User: Which surface of NEDD8, the ubiquitin-like protein, does this nanobody cover?

Target: MLIKVKTLTGKEIELDIESGDKVERIKEKVEEKEGIPPAQQRLIFAGKQMNEDKTAADYKVVGGSVLHLVLALRGGC

Starting nanobody: QVQLVETGGGLVQAGGSLRLSCAASGNIFHIEPMGWYRQAPGKQRELVAAIDDEGYTYYADSVQGRFTISRDNAKNAVYLQMNSLTPEDTAVYFCNALFRTSYDPDDLALYWGQGTQVTVSS

Here is the predicted structure of the unmutated complex.
Amino acid sequence: MLIKVKTLTGKEIELDIESGDKVERIKEKVEEKEGIPPAQQRLIFAGKQMNEDKTAADYKVVGGSVLHLVLALRGGC
Amino acid sequence: QVQLVETGGGLVQAGGSLRLSCAASGNIFHIEPMGWYRQAPGKQRELVAAIDDEGYTYYADSVQGRFTISRDNAKNAVYLQMNSLTPEDTAVYFCNALFRTSYDPDDLALYWGQGTQVTVSS
Repeated sequence: MLIKVKTLTGKEIELDIESGDKVERIKEKVEEKEGIPPAQQRLIFAGKQMNEDKTAADYKVVGGSVLHLVLALRGGC
Repeated sequence: QVQLVETGGGLVQAGGSLRLSCAASGNIFHIEPMGWYRQAPGKQRELVAAIDDEGYTYYADSVQGRFTISRDNAKNAVYLQMNSLTPEDTAVYFCNALFRTSYDPDDLALYWGQGTQVTVSS
């Protein structure tokens, strides 16, 4: 299914994902397109920051969903 | 139910200074990062500076050393001190914040202010 990841600068990144994909995999796909390490990515959907260990389906992401990408000021870990 | 209001924009001559303020009001639980973005006519919006709830800061390369972001948690406000301004700094400046809406750290909402115009004349 096709989704969009929208940054705070207004850039939109289109991704093809599966409902069973973990959020960590979605962040890897963002990295492949934008070069942003997953540890610096915060994905927000429907009032929730998405946990890497959960899936797109856990957050009820569907085709046409827009995820918001916010960059962490400090690296992950 | 939450509002961000920017103030402090205006017209200034090159080499001058301005201080922007952004205050959050409404039913506020906790504010995580706050930041300033700017958009000049015909350009994409860019991140200028950000500060998190622990005081960690970020600056765009184009403003490093000239701009200082600060935060007053008691007032739920963020400030941007802009020194040594040039005409290239002319833009609408937007305040942005990520709000925690509960004790669950994953319950977040993203808010923008309406923007304040900064114009730097040569």

Expert: It covers the target's hydrophobic patch around L8 and I44, a polar rim formed by R42, K48 and Q49, and the C-terminal tail at L73 and R74. CDR3 and nearby framework residues lie over the patch, CDR1 and CDR3 meet the rim, and CDR2 faces the tail. All structures and binding outcomes here come from computation, with no experiments behind them. Numbering is sequential along each chain and follows no antibody scheme.

User: Taking each variant against the best design so far, what does Y56F in CDR2 do?

Expert: It is predicted to be neutral and is not kept. Tyrosine and phenylalanine both rest against the target's R74, which suggests that the hydroxyl adds little to that contact.

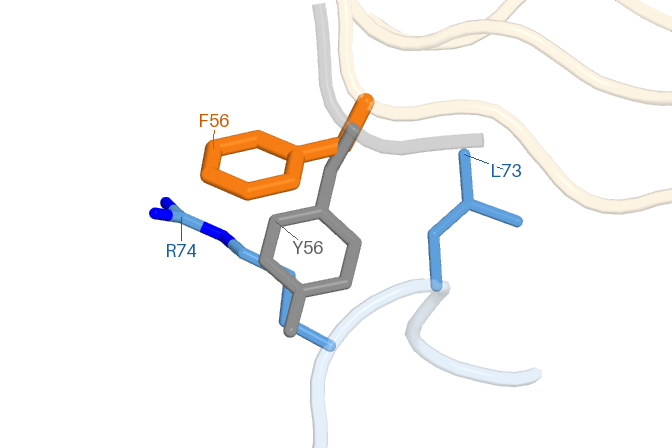
Y56F is shown with the old side chain in gray, the new one in orange, and target residues L73 and R74 in blue. The close-ups each come from a single predicted structure, whose polar contacts are dashed; the description keeps to bonds found in a majority of the models.

User: What about Y58R, also in CDR2?

Expert: Predicted binding is improved, and Y58R is carried forward. Tyrosine only grazes the target's L73, whereas arginine lies against it and donates a hydrogen bond to its backbone. A long, flexible side chain with a polar tip may suit an extended tail whose backbone is exposed.

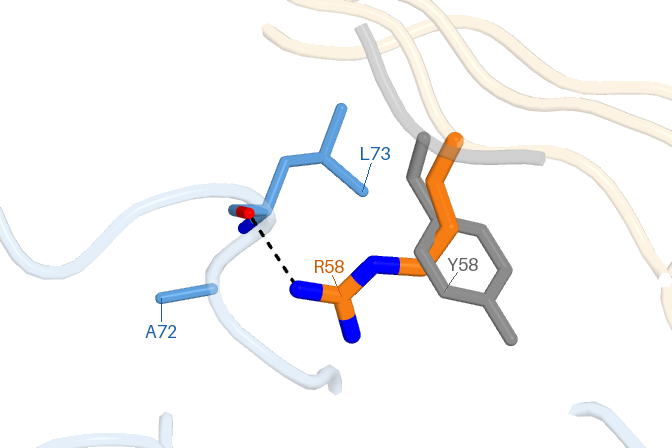
Y58R is shown with target residues A72 and L73.

User: How does Y56D fare together with L108Y in CDR3?

Expert: Predicted binding is unchanged, so neither mutation stays. Aspartate adds a salt bridge to the existing contact with the target's R74. Tyrosine keeps leucine's backbone hydrogen bond to target G47 and its contact with Q49, and adds a hydrogen bond to R42.

Elsewhere, binder N96 meets target L8, but binder R58 loses its bond to L73 and binder D107 eases off K48. The gains and losses may cancel.

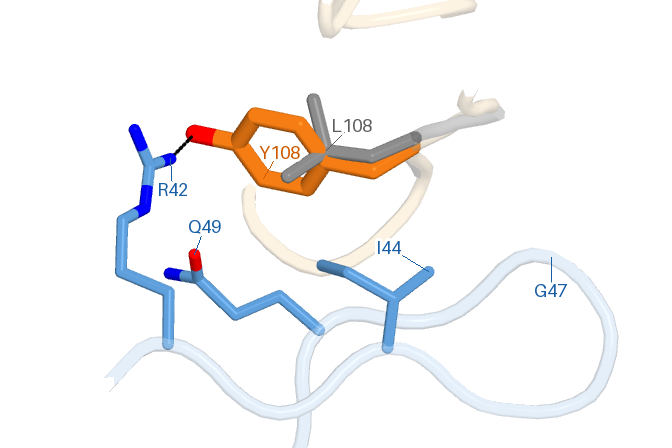
L108Y appears among target residues R42, I44, G47 and Q49.

User: And R58W with L110T in CDR3?

Expert: The pair is predicted to be strongly deleterious and is discarded. Beforehand, binder R58 holds the target's L73 and binder L110 covers its L8. The variant cannot be placed reliably, so its contacts are unknown. Tryptophan may fit poorly by the tail, or the smaller, more polar threonine may cover L8 inadequately.

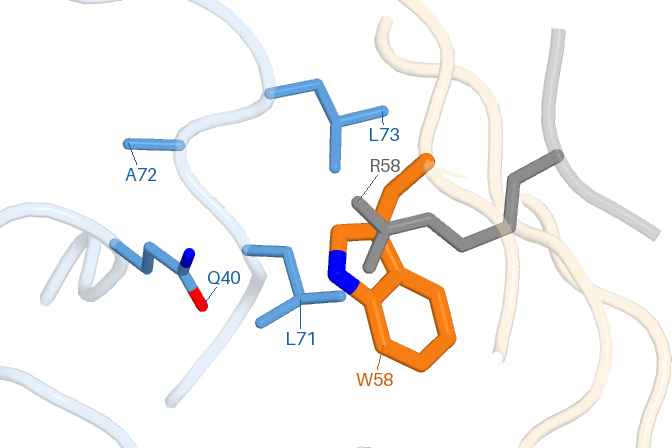
R58W is drawn with target residues Q40, L71, A72 and L73.

User: What happens with R58S and L108F?

Expert: This variant is predicted to be neutral, and the best design so far stands. Serine gives up arginine's hydrogen bond and scarcely reaches target L73. Phenylalanine preserves leucine's contacts with target G47 and Q49. Binder N96 gains contact with L8, while binder D107 no longer lies against K48. Either the other changes compensate, or arginine's hydrogen bond matters less than Y58R alone suggests.

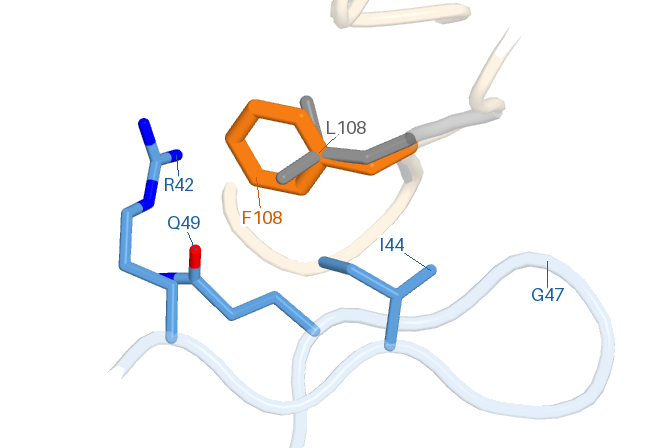
L108F is shown beside target residues R42, I44, G47 and Q49.

User: What does Y56W do?

Expert: It leaves predicted binding unchanged and is not adopted here. The larger ring spans the target's L73 and R74, where tyrosine rests on R74, but the extra contact brings no clear advantage.

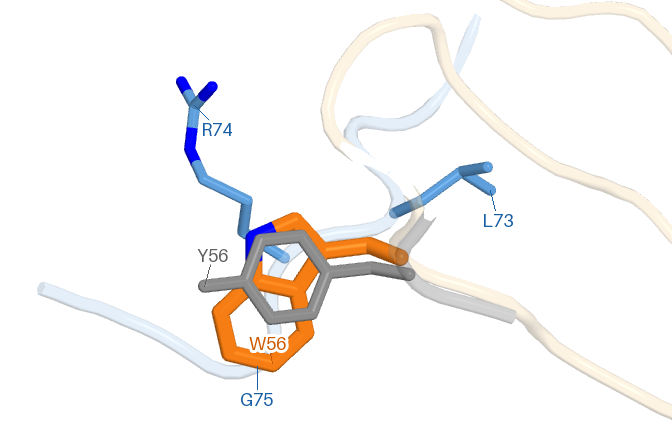
Y56W appears with target residues L73, R74 and G75.

User: How about A50W and D52V, both in CDR2?

Expert: Predicted binding is sharply reduced, and both are dropped. The original alanine and aspartate sit against the target's L73, and the variant has no dependable modelled arrangement. Tryptophan may overfill a space suited to a methyl group, though replacing the charged aspartate with a branched valine could also be responsible.

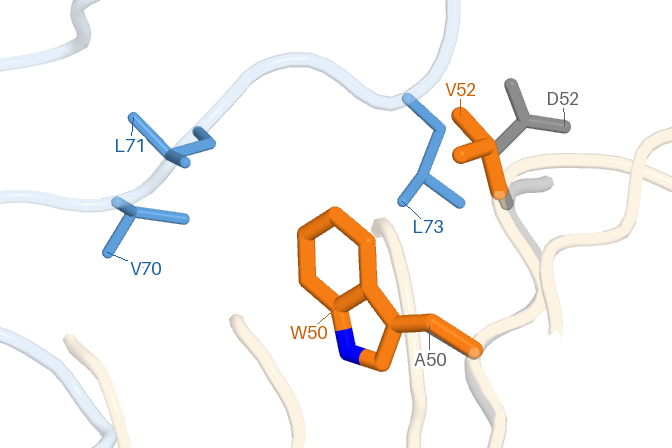
A50W and D52V are laid onto the earlier design's pose, beside target residues V70, L71 and L73.

User: What is the result of L98H with P105L in CDR3?

Expert: Together they are predicted to be highly deleterious, so they are left out. Binder L98 touches the target's I44, while P105 only brushes its Q49. How the variant would sit is uncertain. A polar histidine may be unwelcome on the hydrophobic patch, and removing proline could loosen the loop.

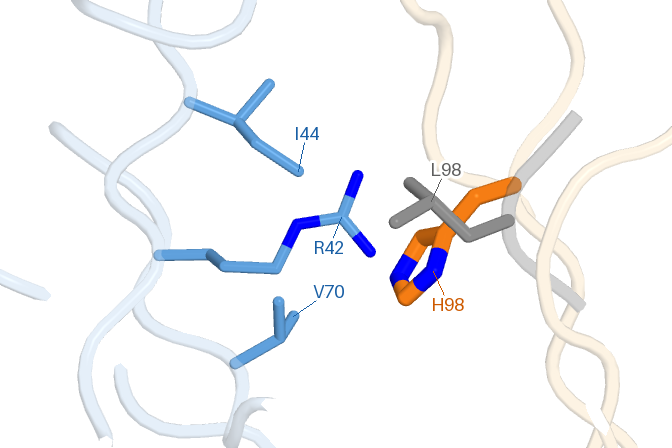
L98H is drawn with target residues R42, I44 and V70.

User: And I51Y in CDR2 with L108T?

Expert: Predicted binding is greatly reduced, and neither is retained. Binder I51 hardly meets target L73, whereas L108 bonds to the backbone of target G47 and leans on Q49. No trustworthy complex emerges for the variant. Tyrosine might disturb the footing of CDR2, or the beta-branched threonine might distort the CDR3 backbone.

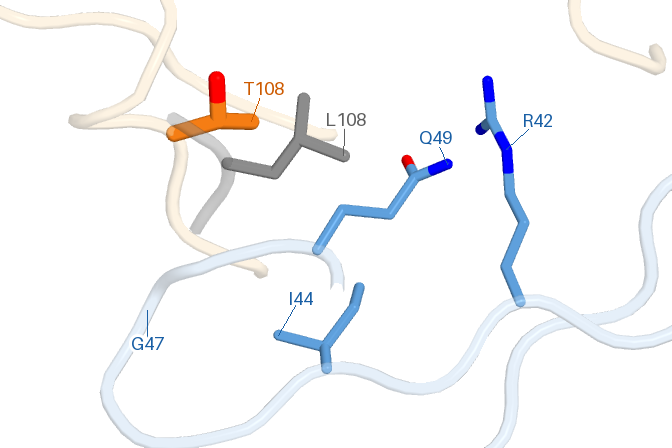
L108T is shown with target residues R42, I44, G47 and Q49.

User: What about L98F alone?

Expert: It is predicted to be deleterious, so leucine stays. Phenylalanine reaches the target's L8 and V70 as well as I44, which leucine already touches. The wider contact does not explain the loss, although a rigid ring might wedge the surfaces apart.

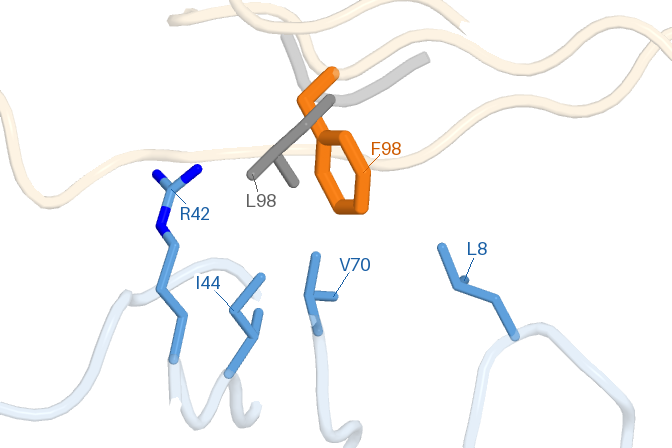
L98F appears among target residues L8, R42, I44 and V70.

User: How do D106L and L110F, both in CDR3, fare?

Expert: Predicted binding is reduced, and the variant is set aside. Leucine 106 keeps the backbone pairing with target Q49 but trades aspartate's additional hydrogen bond for nonpolar contact. Phenylalanine 110 extends from target L8 to H68, and binder Y37 gains contact with T9. Meanwhile, binder R58 loses its bond to L73, and D107 sits less closely against K48. The lost polar interactions may outweigh the added surface, but neither mutation is isolated.

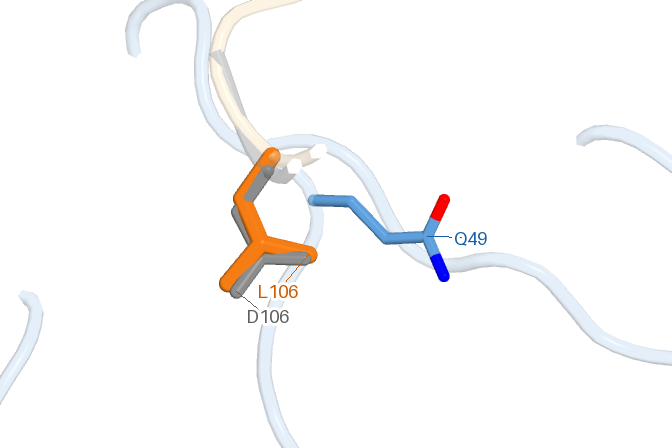
D106L is shown beside target residue Q49.

User: What does P33I in CDR1 do?

Expert: This mutation is predicted to be beneficial and joins Y58R in the best design so far. Proline skims the target's R42, while isoleucine lightly touches R42, V70, L71 and L73. Binder L110 gains contact with V70, although binder R58 loses its bond to L73 and L98 draws back from I44. With such light direct contacts, the benefit may come from a change in loop shape or in how the nanobody is seated.

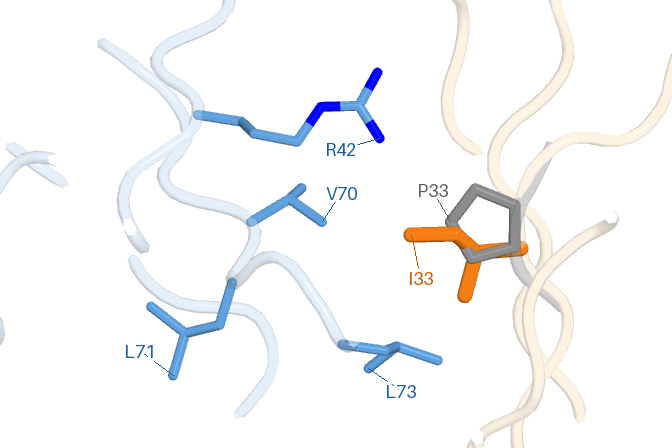
P33I is drawn with target residues R42, V70, L71 and L73.

User: And E32Y in CDR1 with D106L?

Expert: The combination is predicted to be strongly deleterious and is rejected. Binder E32 forms a salt bridge with target R42, and D106 hydrogen bonds to Q49. The variant's position is unresolved, but tyrosine cannot form that salt bridge and leucine's side chain cannot hydrogen bond. Removing both acids plausibly spoils the match with the polar rim.

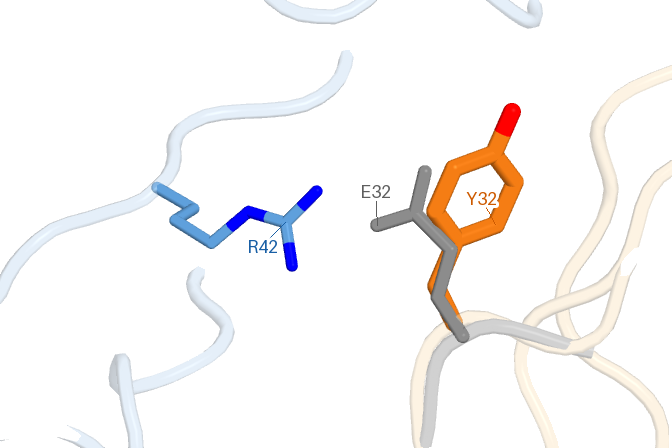
E32Y is laid onto the earlier design's pose, next to target residue R42.

User: What about Y56W together with its neighbor T57I?

Expert: Predicted binding is improved, and both are carried forward. Tryptophan again adds target L73 to tyrosine's contact with R74, and binder L98 returns to I44. Position 57 makes no lasting target contact as either residue. Since Y56W alone is neutral in the earlier background, the gain may come from I57 shaping CDR2, or from tryptophan working with I57 or I33.

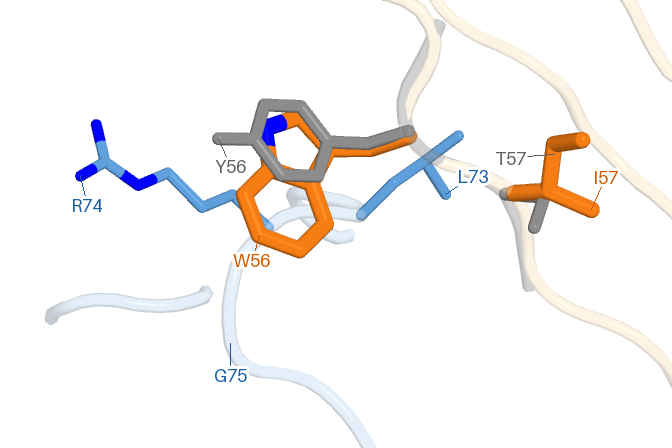
Y56W and T57I appear with target residues L73, R74 and G75.

User: What happens with L98S and L110F?

Expert: Predicted binding is severely reduced, so both are discarded. Serine loses leucine's contact with target I44 and only grazes R42 and V70. Phenylalanine touches target L8, H68 and V70, as leucine 110 now does. Binder I33 gains contact with L73 and E54 forms a salt bridge with R74, while R58 slips from G76 and D107 from K48. Poorer hydrophobic cover at 98 is a plausible cause, but L110F occurs in another deleterious pair and may contribute.

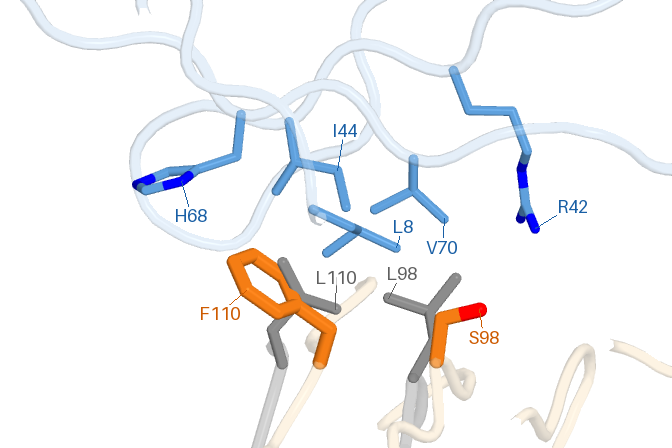
L110F and L98S are shown with target residues L8, R42, I44, H68 and V70.

User: How about R100Q and L110I in CDR3?

Expert: The pair is predicted to be beneficial and is kept. Neither arginine nor glutamine at 100 contacts the target consistently, and isoleucine 110 meets the same target residues as leucine: L8, H68 and V70. Binder E54 regains its salt bridge with R74, while L98 loses contact with I44. Isoleucine may fit the patch better, or removing a positive charge may help near this basic surface. The contacts do not settle which.

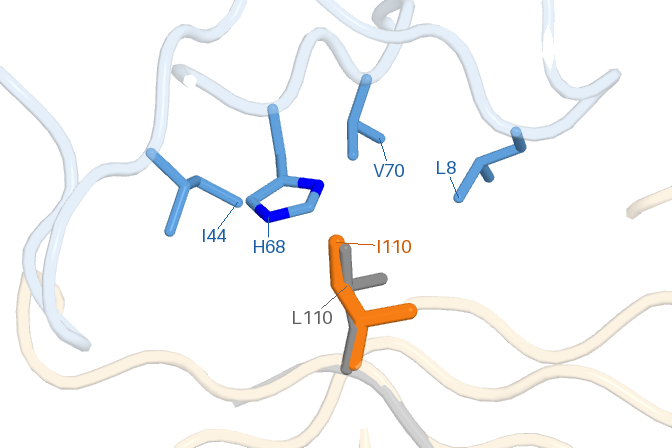
L110I is drawn with target residues L8, I44, H68 and V70.

User: Which design is best overall?

Expert: It carries P33I, Y56W, T57I, Y58R, R100Q and L110I. Its predicted binding is greatly improved over the start, and its interface is modelled with confidence.

Final nanobody: QVQLVETGGGLVQAGGSLRLSCAASGNIFHIEIMGWYRQAPGKQRELVAAIDDEGWIRYADSVQGRFTISRDNAKNAVYLQMNSLTPEDTAVYFCNALFQTSYDPDDLAIYWGQGTQVTVSS

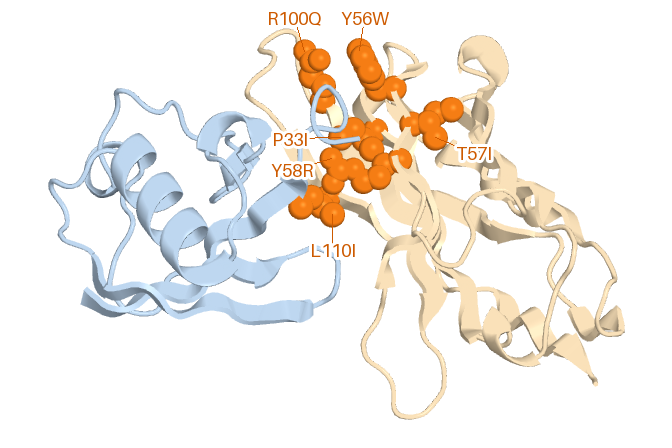
The whole final complex shows the target in pale blue and the binder in pale orange, with side chains that differ from the start as orange spheres.

User: What does this target want from a binder?

Expert: Over the target's L8, I44 and V70 patch, the predictions favor hydrophobic side chains of fitting size. Binder Y37, W112 and I110 surround L8, with R45 bonding to its backbone, and binder L108 reaches I44. Leucine is preferred to phenylalanine at 98, even though its own contact with I44 comes and goes.

At the rim, they favor keeping the acids: binder E32 against R42, D104 and D107 against K48, and D106 against Q49. Backbone hydrogen bonds from binder 106 and 108 tie CDR3 to target Q49 and G47, and aromatic residues appear tolerated at 108.

Along the tail, they favor compact binder A50 and D52 beside L73, E54 opposite R74, and W56, accompanied by I57, across both. Arginine is favored over tyrosine at 58, where it ends up bonding to the backbone of target A72 and touching G76. Isoleucine is favored over proline at binder 33.

The predictions argue against added bulk at binder 50 to 52, polar residues or phenylalanine at 98 and 110, and loss of the acids at 32 and 106. Most of these cautions come from paired mutations, so they apply more firmly to the combinations than to any single change.